# Fitting a minibinder to an MBL fold metallo-hydrolase

The starting design is a 64-residue minibinder that lays two helices and their connecting loop against an MBL fold metallo-hydrolase from Oscillospiraceae. All structures and binding effects here are computed, and none is measured.

Target: MIKITLLANAGLLLEAPGARLLVDALFSLPAPGFSAPSGQMLDSALRGGVDCLLVTHRHPDHFSEELAERYAAHGDLAEILLPETEPGQTVSRPGWSVEVIRTGHLAGGNAFGAVPHNCYLIDLFGVRLLITADAEFRVSKAAKAFCNARADVIFVNPVFFSNSVGQRILRDCAPRLVCVYHVPFLKDDIGGLRRLAAGSLRRFGSAHNRVEALMEEGQTLFY

Starting design: RKYTKEEKRQMREILPDQINTVRELIENPEDFDDEDDDPDIVNLKGFEKELRKMLRKIEAELMA

The binder's first helix crosses target loops around L29, H59 and A107. Its connecting loop passes target S162 and S164, and its second helix rests against target P32, G33, I190, G191 and R195.

## 1. L44→V

Binder L44, in the second helix, grazes target G191, L193 and L196. What does a shorter side chain do here?

Predicted affinity decreases. Valine still brushes G191 and L196 but misses L193, so leucine's reach probably helps. The starting design remains the current lead.

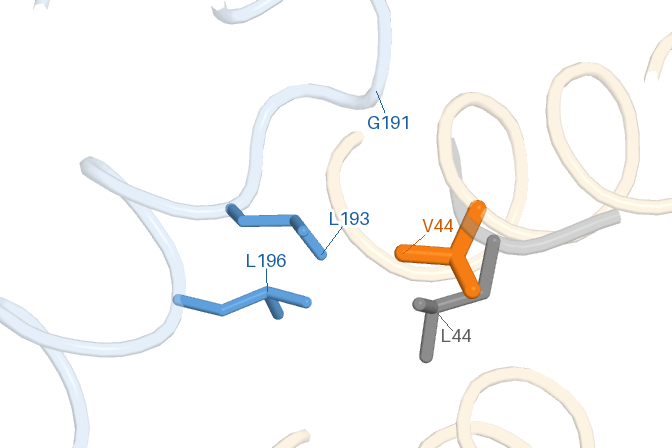
L44→V beside target G191, L193 and L196, with the old side chain gray, the new one orange and target residues blue. Here and below, any dashes link polar atoms that lie close in one sampled model; the discussion ignores those that don't recur across predictions.

## 2. T21→L + F47→N

First-helix T21 lightly touches target L106, A107 and V159, while second-helix F47 sits against target P32, G33, I190 and G191. What if the first turns hydrophobic and the second polar?

Predicted binding is greatly reduced, and no reliable pose emerges. Losing the aromatic ring is a plausible cause, although the swaps cannot be separated.

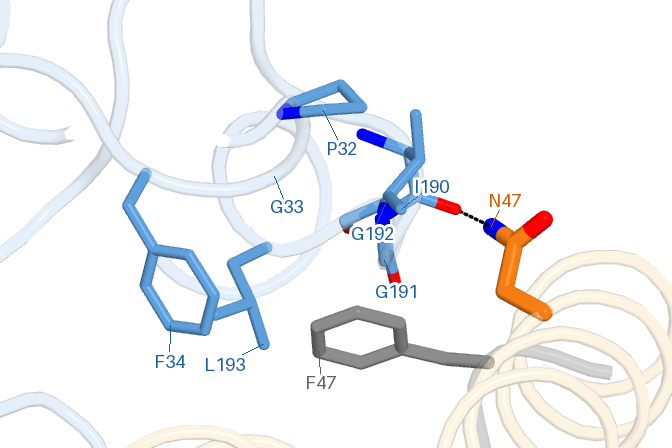
F47→N near target P32, G33, I190 and G191.

## 3. E24→K + M54→N

First-helix E24 contacts target A107 and forms a salt bridge with R138, close to acidic E136. Second-helix M54 meets target P32. How do a charge reversal and a polar amide fare?

This design is predicted to bind far more weakly, with no dependable placement. Lysine may repel R138, and asparagine may cover the proline poorly.

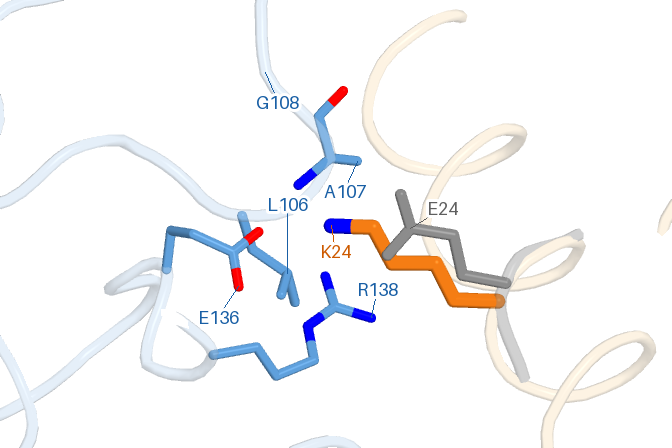
E24→K laid onto the earlier pose, near target A107, E136 and R138.

## 4. Y3→L + E7→D + E30→R

Binder Y3 skims target P32, first-helix E7 leans on target L29, and loop residue E30 meets target S164. What follows from changing all three?

Predicted affinity falls sharply. The pose is uncertain, so contacts cannot explain the loss.

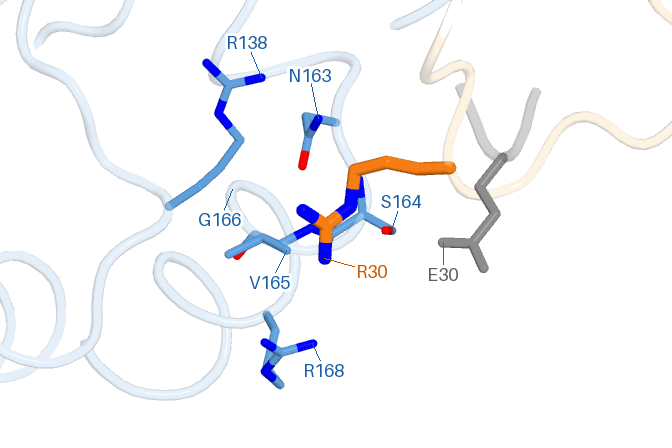
E30→R laid onto the earlier pose, near target R138, S164 and R168.

## 5. N20→L + E24→L + F47→K

Binder N20 and E24 both touch target A107, with E24 also pairing with R138. Binder F47 spans the target's P32 and I190 loops. What do two leucines and a lysine bring?

They bring a large drop in predicted binding and no trustworthy pose. A charge between those largely nonpolar loops could mask whatever the leucines contribute.

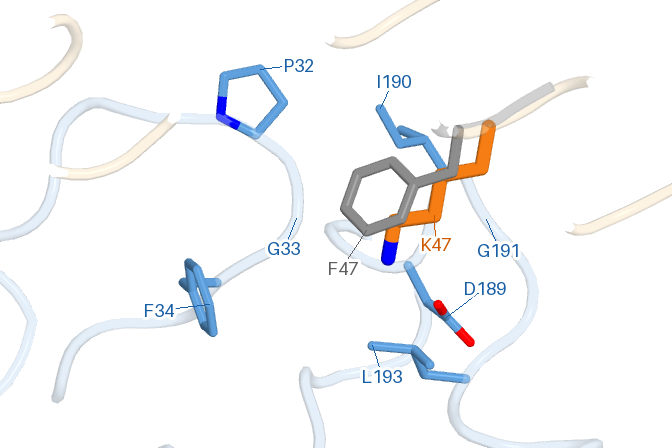
F47→K near target P32, G33, I190 and G191.

## 6. E13→I

First-helix E13 makes only glancing contact with target H59, P60 and F112. How does isoleucine compare?

Predicted affinity increases, and this design becomes the current lead. I13 nestles against target F112 and makes a backbone hydrogen bond with target N110. A hydrophobic side chain probably suits the aromatic neighbor better than a carboxylate does.

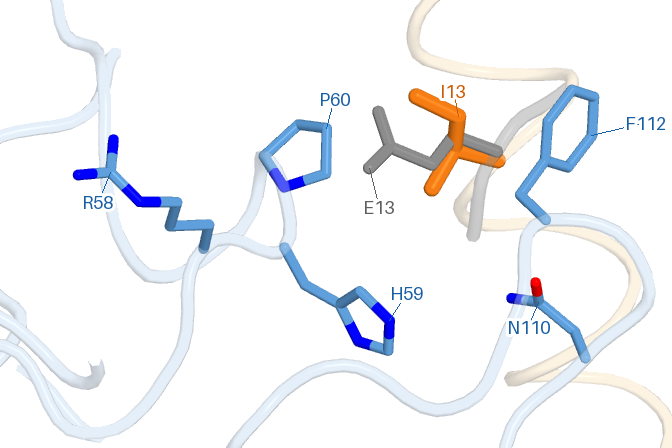
E13→I beside target H59, P60, N110 and F112.

## 7. R12→Q + N43→Y + F47→L

In the current lead, first-helix R12 lies against target F112, second-helix N43 grazes target G191, and F47 still spans its two loops. What happens when all three change?

Predicted binding is much reduced, leaving the pose unresolved. Leucine may cover less than the ring does, but either other swap could share the blame.

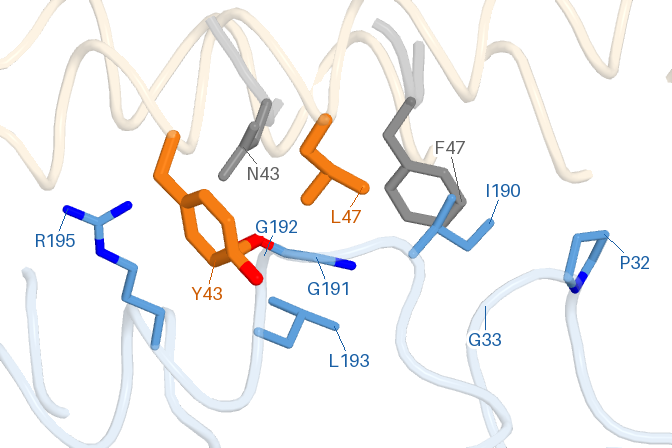
F47→L + N43→Y near target P32, I190, G191 and R195.

## 8. F47→R

What happens when the binder's ring against target P32, G33, I190 and G191 gives way to arginine, with nothing else altered?

Predicted affinity decreases steeply. Arginine hydrogen-bonds to the P32 backbone and still touches P32, I190 and G191, but loses G33. The new bond apparently cannot pay for placing a charge where a flat, nonpolar ring fits.

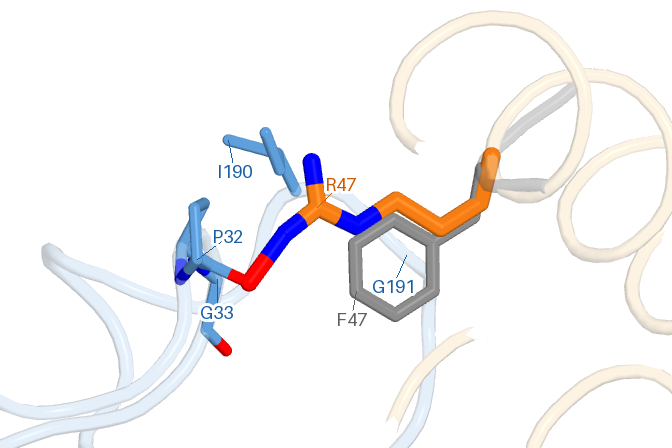
F47→R beside target P32, G33, I190 and G191.

## 9. E7→Y + I13→L

Binder E7 rests on target L29, and binder I13 engages target N110 and F112. How do an aromatic ring and a shifted methyl branch play out?

The pair is predicted to bind much more weakly, and no pose is convincing. Isoleucine's shape may matter, but neither swap is tested alone.

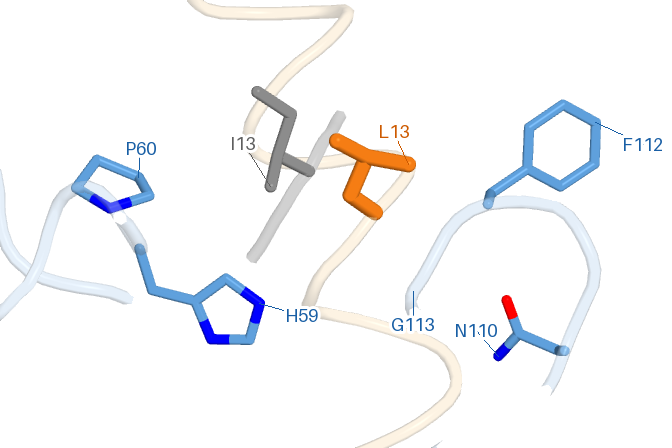
I13→L near target P60, N110 and F112.

## 10. L25→P

Binder L25, late in the first helix, contacts target V159. What does proline do there?

Predicted binding drops heavily, with no reliable placement. Proline lacks the backbone hydrogen used in helical bonding, so it probably distorts the helix.

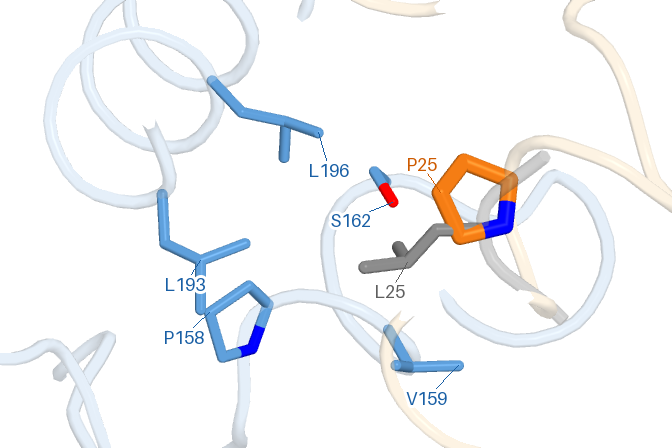
L25→P laid onto the earlier pose, near target V159, L193 and L196.

## 11. L25→A + F47→N

Suppose binder L25, against target V159, shrinks to alanine, while F47, between the target's P32 and I190 loops, becomes asparagine. What then?

Predicted binding is reduced. A25 contacts target L196. N47 keeps target I190 and G191 and hydrogen-bonds to the G191 backbone, but releases P32 and G33. Binder E7 and M11 also lose target L29, suggesting that the binder shifts when its bridge between the loops goes.

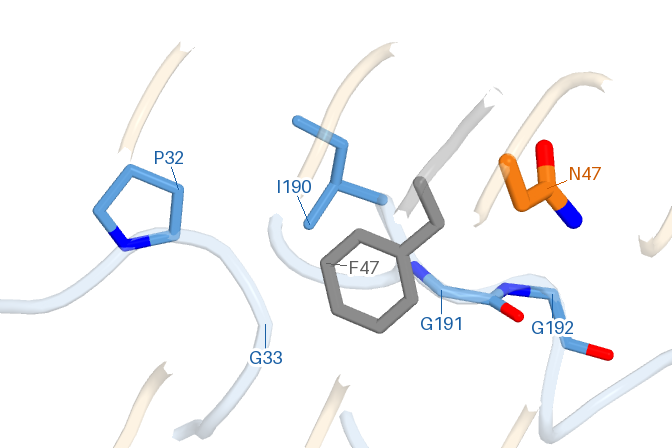
F47→N with target P32, G33, I190 and G191.

## 12. E24→D + F32→D + L44→F

Binder E24 meets target A107 and R138. Loop residue F32 brushes target L196, against which binder L44 now rests. What comes of two aspartates and a bulkier ring?

The result is far weaker predicted binding and an uncertain pose. A strained salt bridge, a charge near L196 or crowding could each contribute.

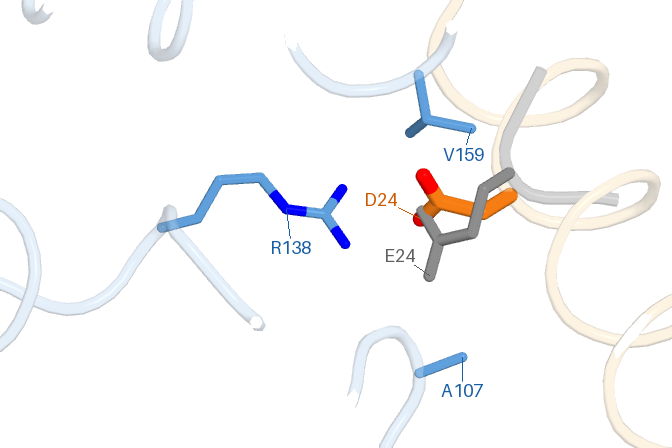
E24→D laid onto the earlier pose, near target A107, R138 and V159.

## 13. N28→T + F47→L

Binder loop residue N28 skims target S162, N163 and S164, while F47 covers target P32, G33, I190 and G191. How do threonine and leucine serve?

Predicted affinity decreases. T28 settles against N163, but L47 keeps only I190 and G191. Being hydrophobic seems insufficient at position 47 without the breadth to cover both loops.

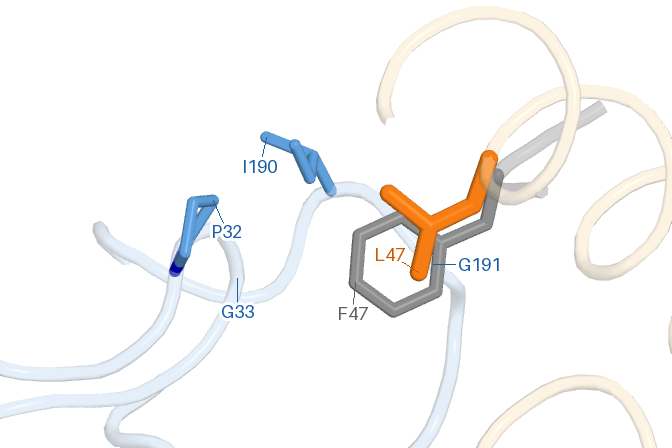
F47→L beside target P32, G33, I190 and G191.

## 14. E7→Y + Q18→I + E24→I

Along the binder's first helix, E7 touches target L29, Q18 hydrogen-bonds to the target P32 backbone, and E24 contacts target A107 and salt-bridges with R138. What if all three become more hydrophobic?

Predicted binding is improved, giving a new current lead. Y7 contacts target L29 and P30, I18 meets target F34, and I24 lies against target L106, R138 and V159. Nonpolar packing seems to outweigh the lost polar bonds, though no single swap can take the credit.

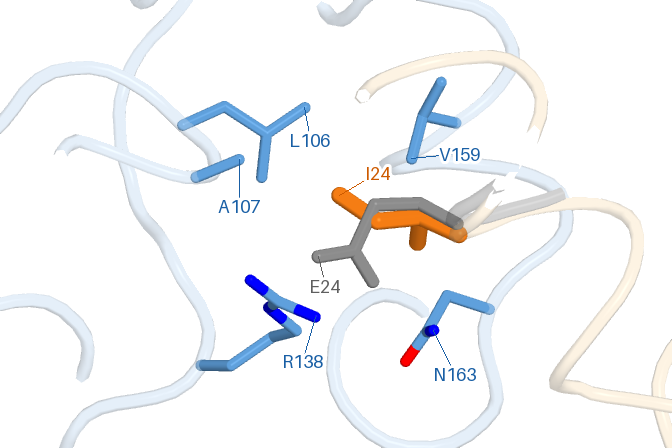
E24→I beside target L106, A107, R138 and V159.

## 15. Y7→E + D34→F

Binder Y7 touches target L29 and P30, whereas binder loop residue D34 has no lasting partner on the target. What follows from restoring glutamate and giving the loop another ring?

This design is predicted to bind more tightly and becomes the current lead. E7 keeps L29, binder F34 reaches target L196, and binder D31 gains a backbone-to-backbone hydrogen bond with target S164. Covering L196 is a plausible benefit, but the reversion may also contribute.

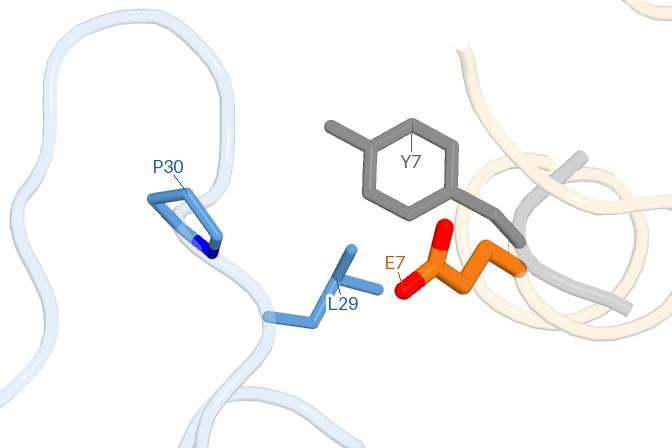
Y7→E beside target L29 and P30.

## What does this target want from a binder?

The best design overall is design 15, which carries E13→I + Q18→I + E24→I + D34→F and is predicted to bind far more tightly than the start.

Final design: RKYTKEEKRQMRIILPDIINTVRILIENPEDFDFEDDDPDIVNLKGFEKELRKMLRKIEAELMA

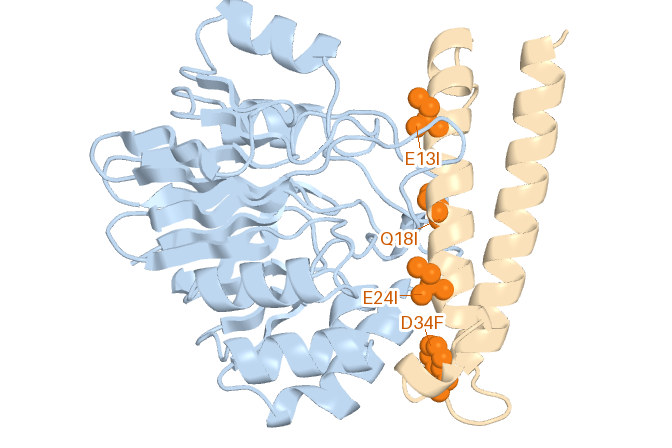
The whole final complex, with the target pale blue, the binder pale orange and side chains that differ from the start as orange spheres.

The predictions favor phenylalanine at binder position 47, bridging target P32 and G33 to I190 and G191. Every design replacing it fares worse. Binder M11, L15, L51 and M54 add nonpolar cover around target P32, while binder D40 keeps a salt bridge with target R195.

They also favor isoleucine at binder position 13, which in the final model rests on target P60 while binder R12 covers target F112. With evidence only from combined swaps, they support isoleucine at 18 against target F34, isoleucine at 24 against target L106, A107 and R138, and phenylalanine at 34 against target L196.

They argue against charged or smaller side chains at binder position 47, proline at 25 and valine at 44. A new hydrogen bond is no guarantee of better predicted binding when it costs well-fitted nonpolar contact.